Q: A methionine followed by a valine and two glycines forms a loop at this site, leading into a strand and a helix. The target is a DUF3768 domain-containing protein from Hyphomicrobiales, possibly just one domain of it.

Target: MKHENTKVIKLNDAFRTSMVGGSYVLTSGIAALSPADLGAVMHKVRTFDAFTEDDDTEGEHECGSFEHNGVQIVWKIDYYDRQIEWHADPEDPETSRVLTIMLASEY

Starting nanobody: QVQLVESGGGLVQAGGSLRLSCAASGFPSPIIMIYWYRQAPGKEREWVAAIMLSKSPIEYADSVKGRFTISRDNAKNTVYLQMNSLKPEDTAVYYCYVFDGGSYWGQGTQVTVSA

Structure prediction before any mutation:
């Protein structure tokens, strides 16, 4: 049974949908998309609601995947200290969230 | 105010070199990734290179590998693009880009490579 933490879910959803309050990384495969495809991918990340146990194993809305133009895209939230050097507690107010968007082949 | 300012563009003969700079200011937190893009006349904007805060990994588009080098000075919050062995097809407006709570583009700097 997956752990569910309503506070972490709310923090992760707010960050992903607003694109505010953390940092974002596009891998080379995503950065190389055309402007139209990149915009569409970003929109799908912001509006994502299709969480599954296979992708979001902890049930905290920290990872998801979707298909865009026949290509599988993955997004993932990681939690770091302020220096972006070491993993941190997702509930700590000092935690820096980093959302990475990548091709599944880059995961 | 968040601001990205590119500089260092100009006219150069094929085979020559240019060094572009991108100065970033006004960001509330460390910028994890900075990207260079370019847009040639009549073409869509395309990705060129990217560099992380840790200065690794560094990524390049296939068309520029071995010719372009990206670097950054975290103390100055500035990213550089050293462009060597320039070709006419490198002619474009070069933009730095930050994706951090939104898309932030610089105004661009023109690079023109004559045959």
């Amino acid at each position: 049974m997956k752990h569910e933490n309503t506070k972490v879910i709310k923090l992760n959803d707010a960050f992903r949908t607003s694109m505010v309050g953390g940092s974002y990384v596009l891998t080379s495969g995503i950065a190389a998309l055309s402007p139209a495809d990149l915009g569409a991918v970003m929109h799908k990340v912001r509006t994502f609601d299709a969480f599954t146990e296979d992708d979001d194993t902890e049930g905290e809305h920290e990872c998801g995947s979707f298909e865009h133009n026949g290509v599988q895209i993955v997004w993932k939230i990681d939690y770091y200290d302020r220096q972006i050097e070491w993993h941190a507690d997702p509930e700590d107010p000092e935690t820096s969230r980093v959302l990475t968007i990548m091709l599944a082949s880059e995961y | 105010q968040v601001q990205l300012v590119e500089s260092g563009g100009g006219l150069v003969q094929a085979g020559g070199s240019l060094r572009l700079s991108c100065a970033a200011s006004g960001f509330p937190s460390p910028i994890i990734m900075i990207y260079w893009y370019r847009q040639a006349p009549g073409k869509e904007r395309e990705w060129v290179a990217a560099i992380m805060l840790s200065k690794s990994p560094i990524e390049y588009a296939d068309s520029v590998k071995g010719r372009f080098t990206i670097s950054r000075d975290n103390a100055k919050n500035t990213v550089y693009l050293q462009m060597n062995s320039l070709k006419p097809e490198d002619t474009a407006v070069y933009y730095c880009y930050v994706f951090d709570g939104g898309s932030y583009w610089g105004q661009g700097t023109q690079v023109t490579v004559s045959a």

What kind of evidence is there?

A: Every structure and every effect on binding comes from computation, with nothing measured. Numbering runs sequentially along each chain, without an antibody scheme. Replacements are always in the binder, and each step is compared with the reference, the best design so far.

Q: The first step is Y35N, in CDR1. Y35 hydrogen-bonds to the backbone of target L26 and rests against L26 and A31. What happens?

A: Predicted affinity falls sharply, and no reliable complex emerges. Asparagine can form hydrogen bonds, but probably lacks the necessary reach and bulk.

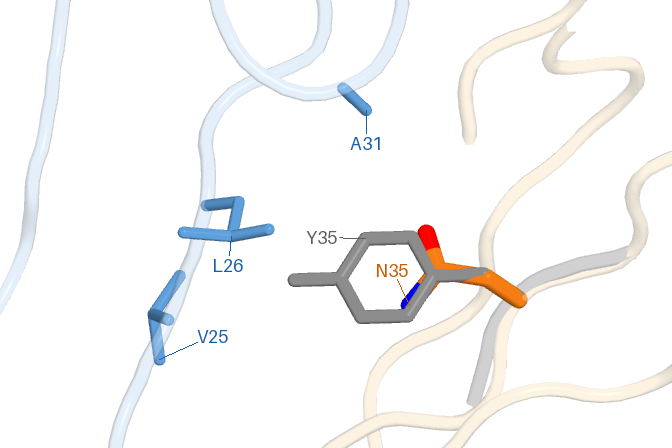
Y35N beside target V25, L26 and A31, with the old side chain gray, the new one orange and target residues blue. Dashes in these pictures mark polar contacts in a single prediction; the text goes by what most predictions agree on, which may be fewer bonds.

Q: What about Y35F with F99Y? Besides Y35's contacts, this involves F99 in CDR3, which lies against target M19, Y24, L26 and M42.

A: The pair is predicted to diminish binding greatly, leaving the pose uncertain. One ring loses a hydroxyl and the other gains one in nonpolar surroundings; either could be responsible.

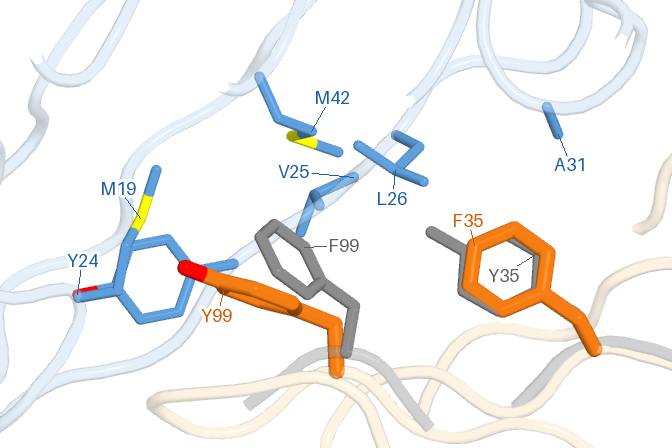
F99Y and Y35F with target M19, Y24, L26, A31 and M42.

Q: How does Y35D fare, replacing the tyrosine that meets target L26 and A31?

A: Predicted affinity falls steeply, with no dependable pose. A short, charged side chain is probably ill suited to this nonpolar patch.

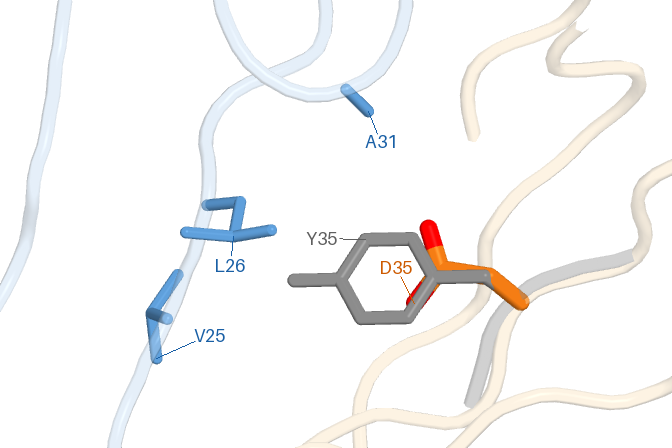
Y35D near target V25, L26 and A31.

Q: Next come F99P, D100N and G101N. F99 covers the patch around target L26, D100 grazes target G22 and S23, and G101 makes a backbone-to-backbone hydrogen bond with target M19.

A: Together they are predicted to diminish binding severely. No convincing complex forms in the model. CDR3 may change shape, but no single replacement can be blamed.

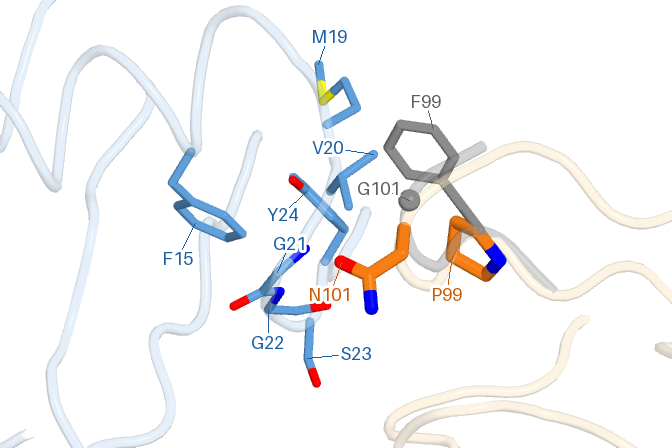
F99P and G101N alongside target M19, G21, G22 and Y24.

Q: And D100S alone, where the aspartate only brushes target G22 and S23?

A: Predicted affinity holds steady, and the reference stays. Serine just brushes G22, suggesting that the charge contributes little here.

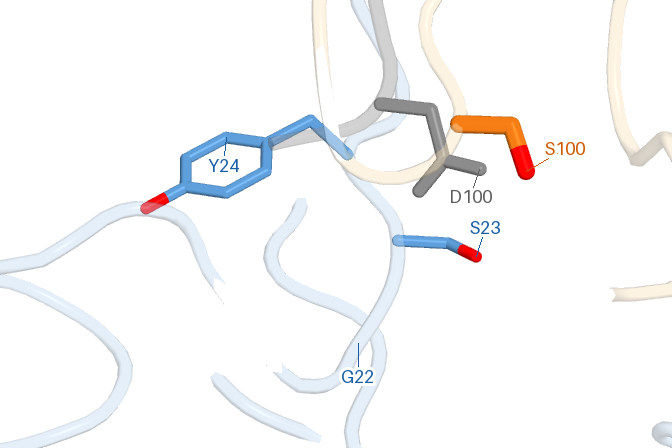
D100S near target G22, S23 and Y24.

Q: What of Y35T, F99D and G101H? Y35 and F99 both touch target L26, while G101 bonds to target M19.

A: There is a large fall in predicted affinity, and the binder has no settled placement. Losing both rings plausibly strips away nonpolar contact, though histidine may also matter.

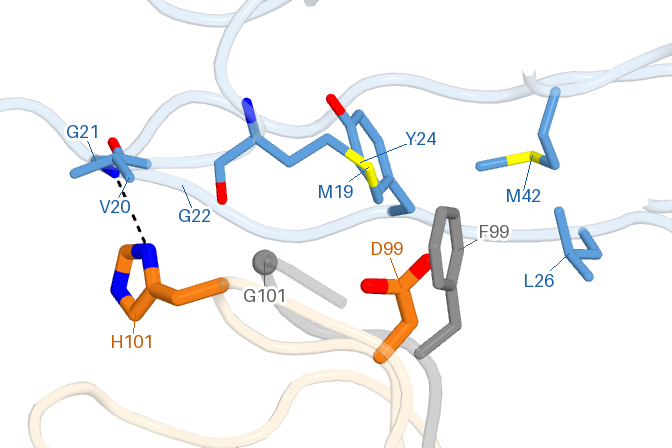
F99D and G101H with target M19, Y24, L26 and M42.

Q: Y35I puts a branched hydrocarbon where tyrosine meets target L26 and A31. The result?

A: It is predicted to diminish binding heavily, again without a trustworthy pose. Hydrophobicity alone seems insufficient; like asparagine and aspartate, isoleucine cannot offer a ring with a distant hydroxyl.

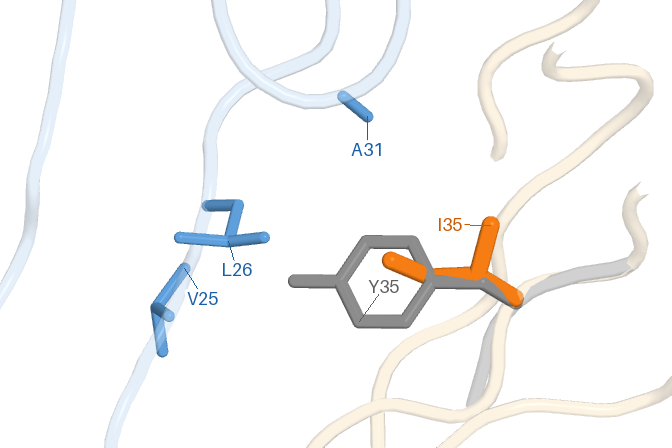
Y35I beside target V25, L26 and A31.

Q: Now I32V, F99D and G101V. I32 in CDR1 nestles against target S23, V25, I84 and V98; F99 touches the L26 patch, and G101 bonds to target M19.

A: Predicted affinity falls a long way, and the pose is unresolved. Charge at the nonpolar patch is one suspect, but neither valine is tested separately.

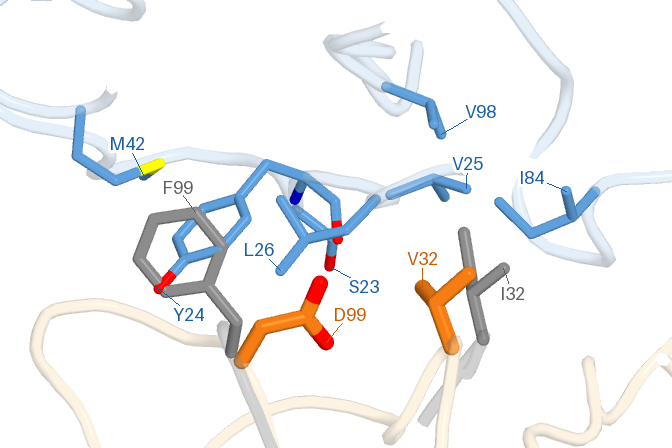
F99D and I32V among target S23, Y24, V25, L26, I84 and V98.

Q: M52D and S54R change CDR2, where neither original residue keeps steady contact with the target. Any effect?

A: The pair is predicted to boost binding and becomes the reference. R54 lies against target I84, D52 still makes no steady contact, and framework E59 gains a hydrogen bond to target S28. Arginine's long chain may extend the interface, though the credit cannot be divided.

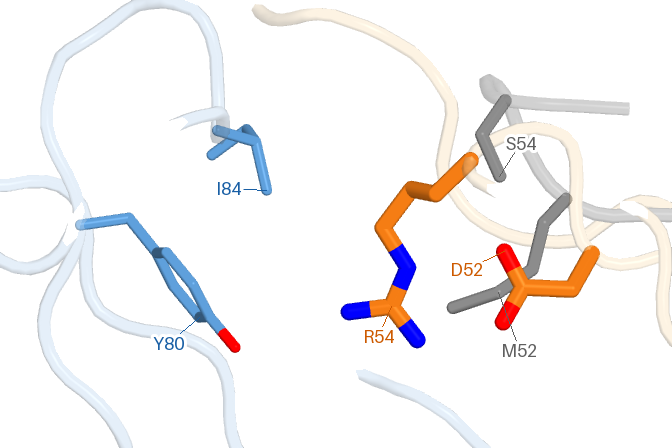
S54R and M52D near target Y80 and I84.

Q: What does F99P do alone, removing the ring that touches target M19, Y24, L26 and M42?

A: Predicted affinity rises substantially, and P99 is carried forward. Proline keeps only the Y24 and L26 contacts. Elsewhere, binder S29 meets target G22, D100 settles against target S23, and P30's backbone hydrogen-bonds to S23. A smaller residue may let the loops sit closer. Its earlier failure involved two accompanying replacements and the original CDR2.

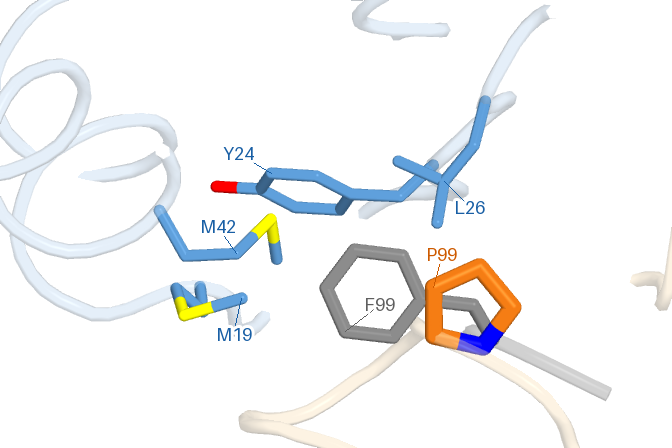
F99P with target M19, Y24, L26 and M42.

Q: Consider S29W, Y35L and R54L. S29 touches target G22, Y35 bonds to target L26, and R54 rests on target I84.

A: This combination is predicted to diminish binding drastically, with no credible pose. Losing Y35 could suffice, given the single replacements there, so little can be said about the other two.

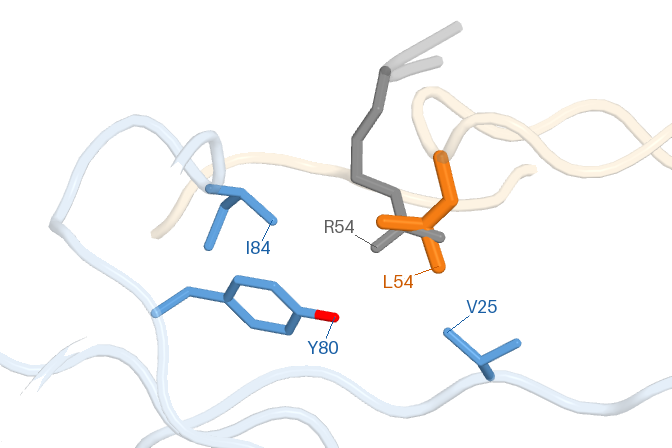
R54L near target V25, Y80 and I84.

Q: How about S29R, P99I and G101D? The old residues contact target G22, target Y24 and L26, and the target M19 backbone, respectively.

A: Predicted affinity rises, and all three enter the reference. I99 touches target Y24 and L26 and pairs backbones with Y24, which proline, lacking an amide hydrogen, cannot do as a donor. D101 hydrogen-bonds to the backbones of target G21 and G22, while binder G102 takes over the M19 bond. R29 touches target G21 and bonds to target S96, though it approaches the like-charged R82.

Binder P28 and D100 gain hydrogen bonds to target R82 and S23, respectively, while P30's bond to S23 and I32's contact with target V25 disappear. The richer bonding along CDR3 may explain the net gain, but no replacement is isolated.

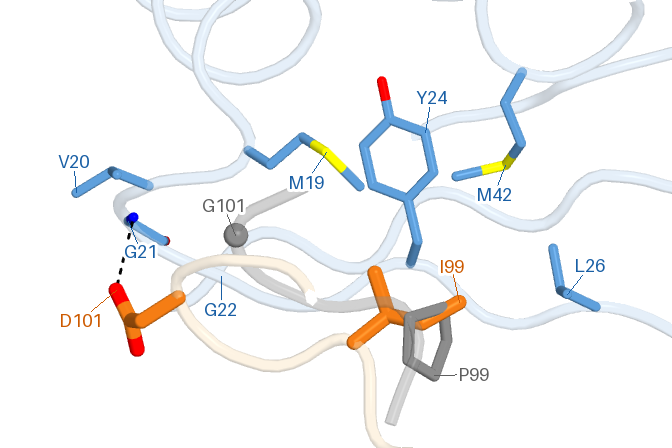
P99I and G101D along target M19, G21, G22, Y24 and L26.

Q: Then R29S with D100N? R29 reaches target G21 and S96 near R82, and D100 bonds to target S23.

A: Predicted affinity is essentially unchanged, so neither is kept. S29 bonds to the target G22 backbone, N100 retains the S23 bond, and binder P30 and I32 add contacts. These may offset what arginine supplied.

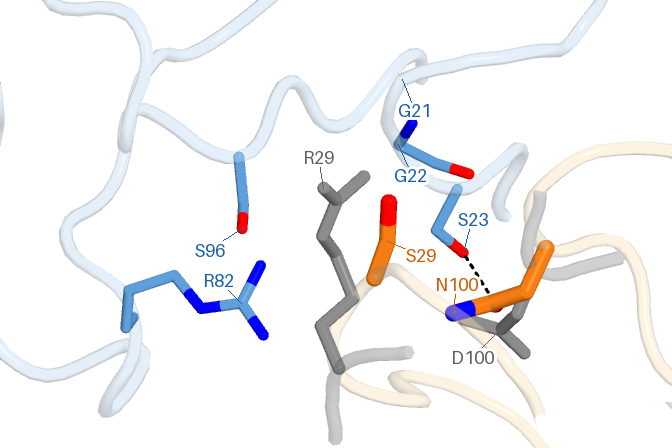
R29S and D100N with target G21, G22, S23, R82 and S96.

Q: What about I99L with D100E? I99 meets target Y24 and L26, and D100 bonds to target S23.

A: The step leaves predicted affinity about level and the reference in place. L99 preserves the packing and backbone bond, and E100 still bonds to S23. Similar chemistry apparently does the same job.

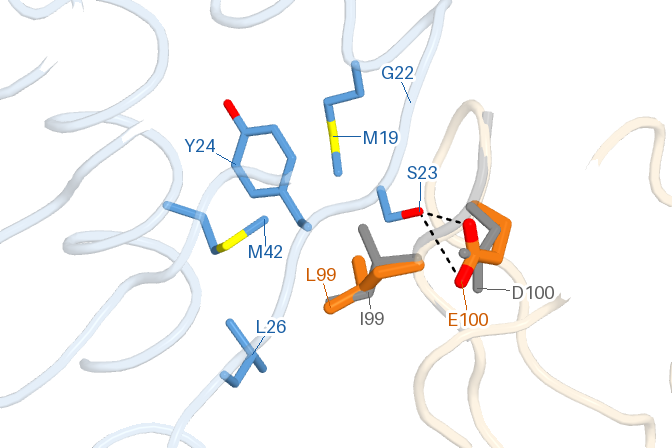
I99L and D100E beside target S23, Y24 and L26.

Q: D101L replaces the aspartate bonded to the backbones of target G21 and G22. What follows?

A: Predicted affinity falls markedly. Leucine only skims target M19 through G22, and both bonds vanish, as does binder P28's bond to target R82. This glycine-rich loop probably needs a polar partner for its backbone.

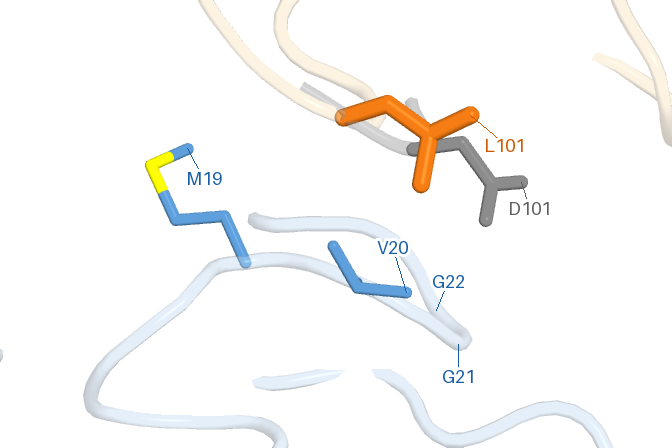
D101L by target M19, V20, G21 and G22.

Q: And D101S with G102M? D101 bonds to target G21 and G22, and G102 to the target M19 backbone.

A: They are predicted to diminish binding. S101 hardly reaches the loop, M102 has no steady contact, and binder I99 loses its backbone bond to target Y24. Serine may be too short, or methionine may displace CDR3.

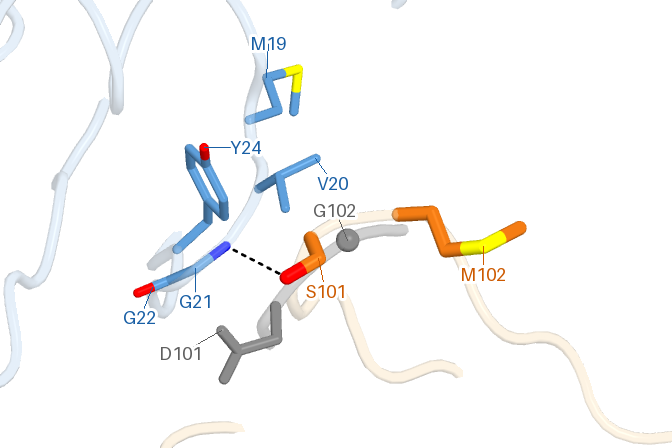
D101S and G102M with target M19, G21, G22 and Y24.

Q: What about P28G with D100N? P28's backbone bonds to target R82, and D100 bonds to target S23.

A: Predicted affinity neither rises nor falls appreciably, and the reference stands. G28 only grazes R82, while N100 keeps the S23 bond. The R82 bond seems dispensable, or is offset by an extra bond from binder D101 to target G22.

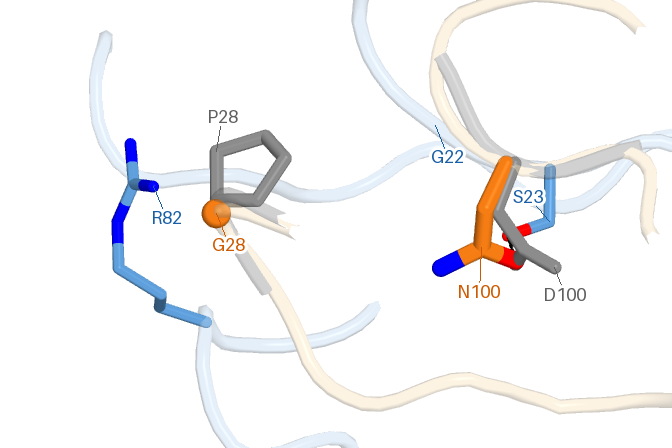
D100N and P28G near target G22, S23 and R82.

Q: Which design is best overall?

A: The one carrying S29R, M52D, S54R, F99I and G101D. Its modelled interface is confident, and its predicted affinity is far above that of the start.

Final nanobody: QVQLVESGGGLVQAGGSLRLSCAASGFPRPIIMIYWYRQAPGKEREWVAAIDLRKSPIEYADSVKGRFTISRDNAKNTVYLQMNSLKPEDTAVYYCYVIDDGSYWGQGTQVTVSA

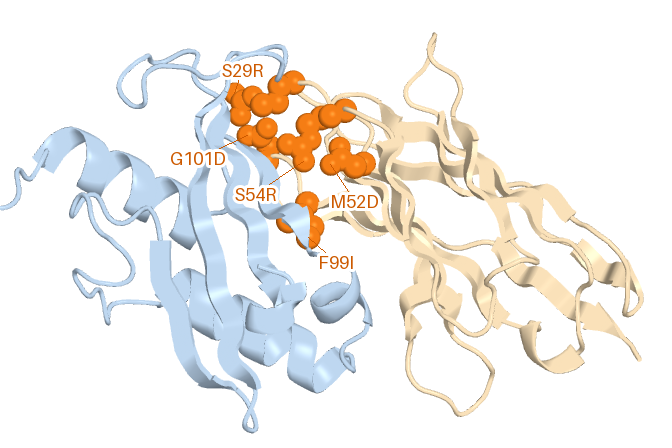
The final complex, with the target pale blue, the binder pale orange and side chains differing from the start as orange spheres.

Q: What does this target want from a binder?

A: The predictions favor Y35, with its ring against target L26 and A31 and its hydroxyl reaching the backbone. They favor a nonaromatic, nonpolar residue at binder position 99, such as isoleucine or leucine, against target Y24 and L26. D101 and G102 suit the backbone of the target's M19–G22 loop, while position 100 tolerates several polar side chains and positions 28 and 29 appear adaptable.

D52 and R54 are favored as a pair, with R54 on target I84. Binder I32, M33, Y37, E44, W47 and E59 complete much of the interface but are never tested individually. The predictions argue against replacing Y35 or putting leucine at 101, and, less conclusively, against aspartate at 99 or the combination of serine at 101 with bulk at 102.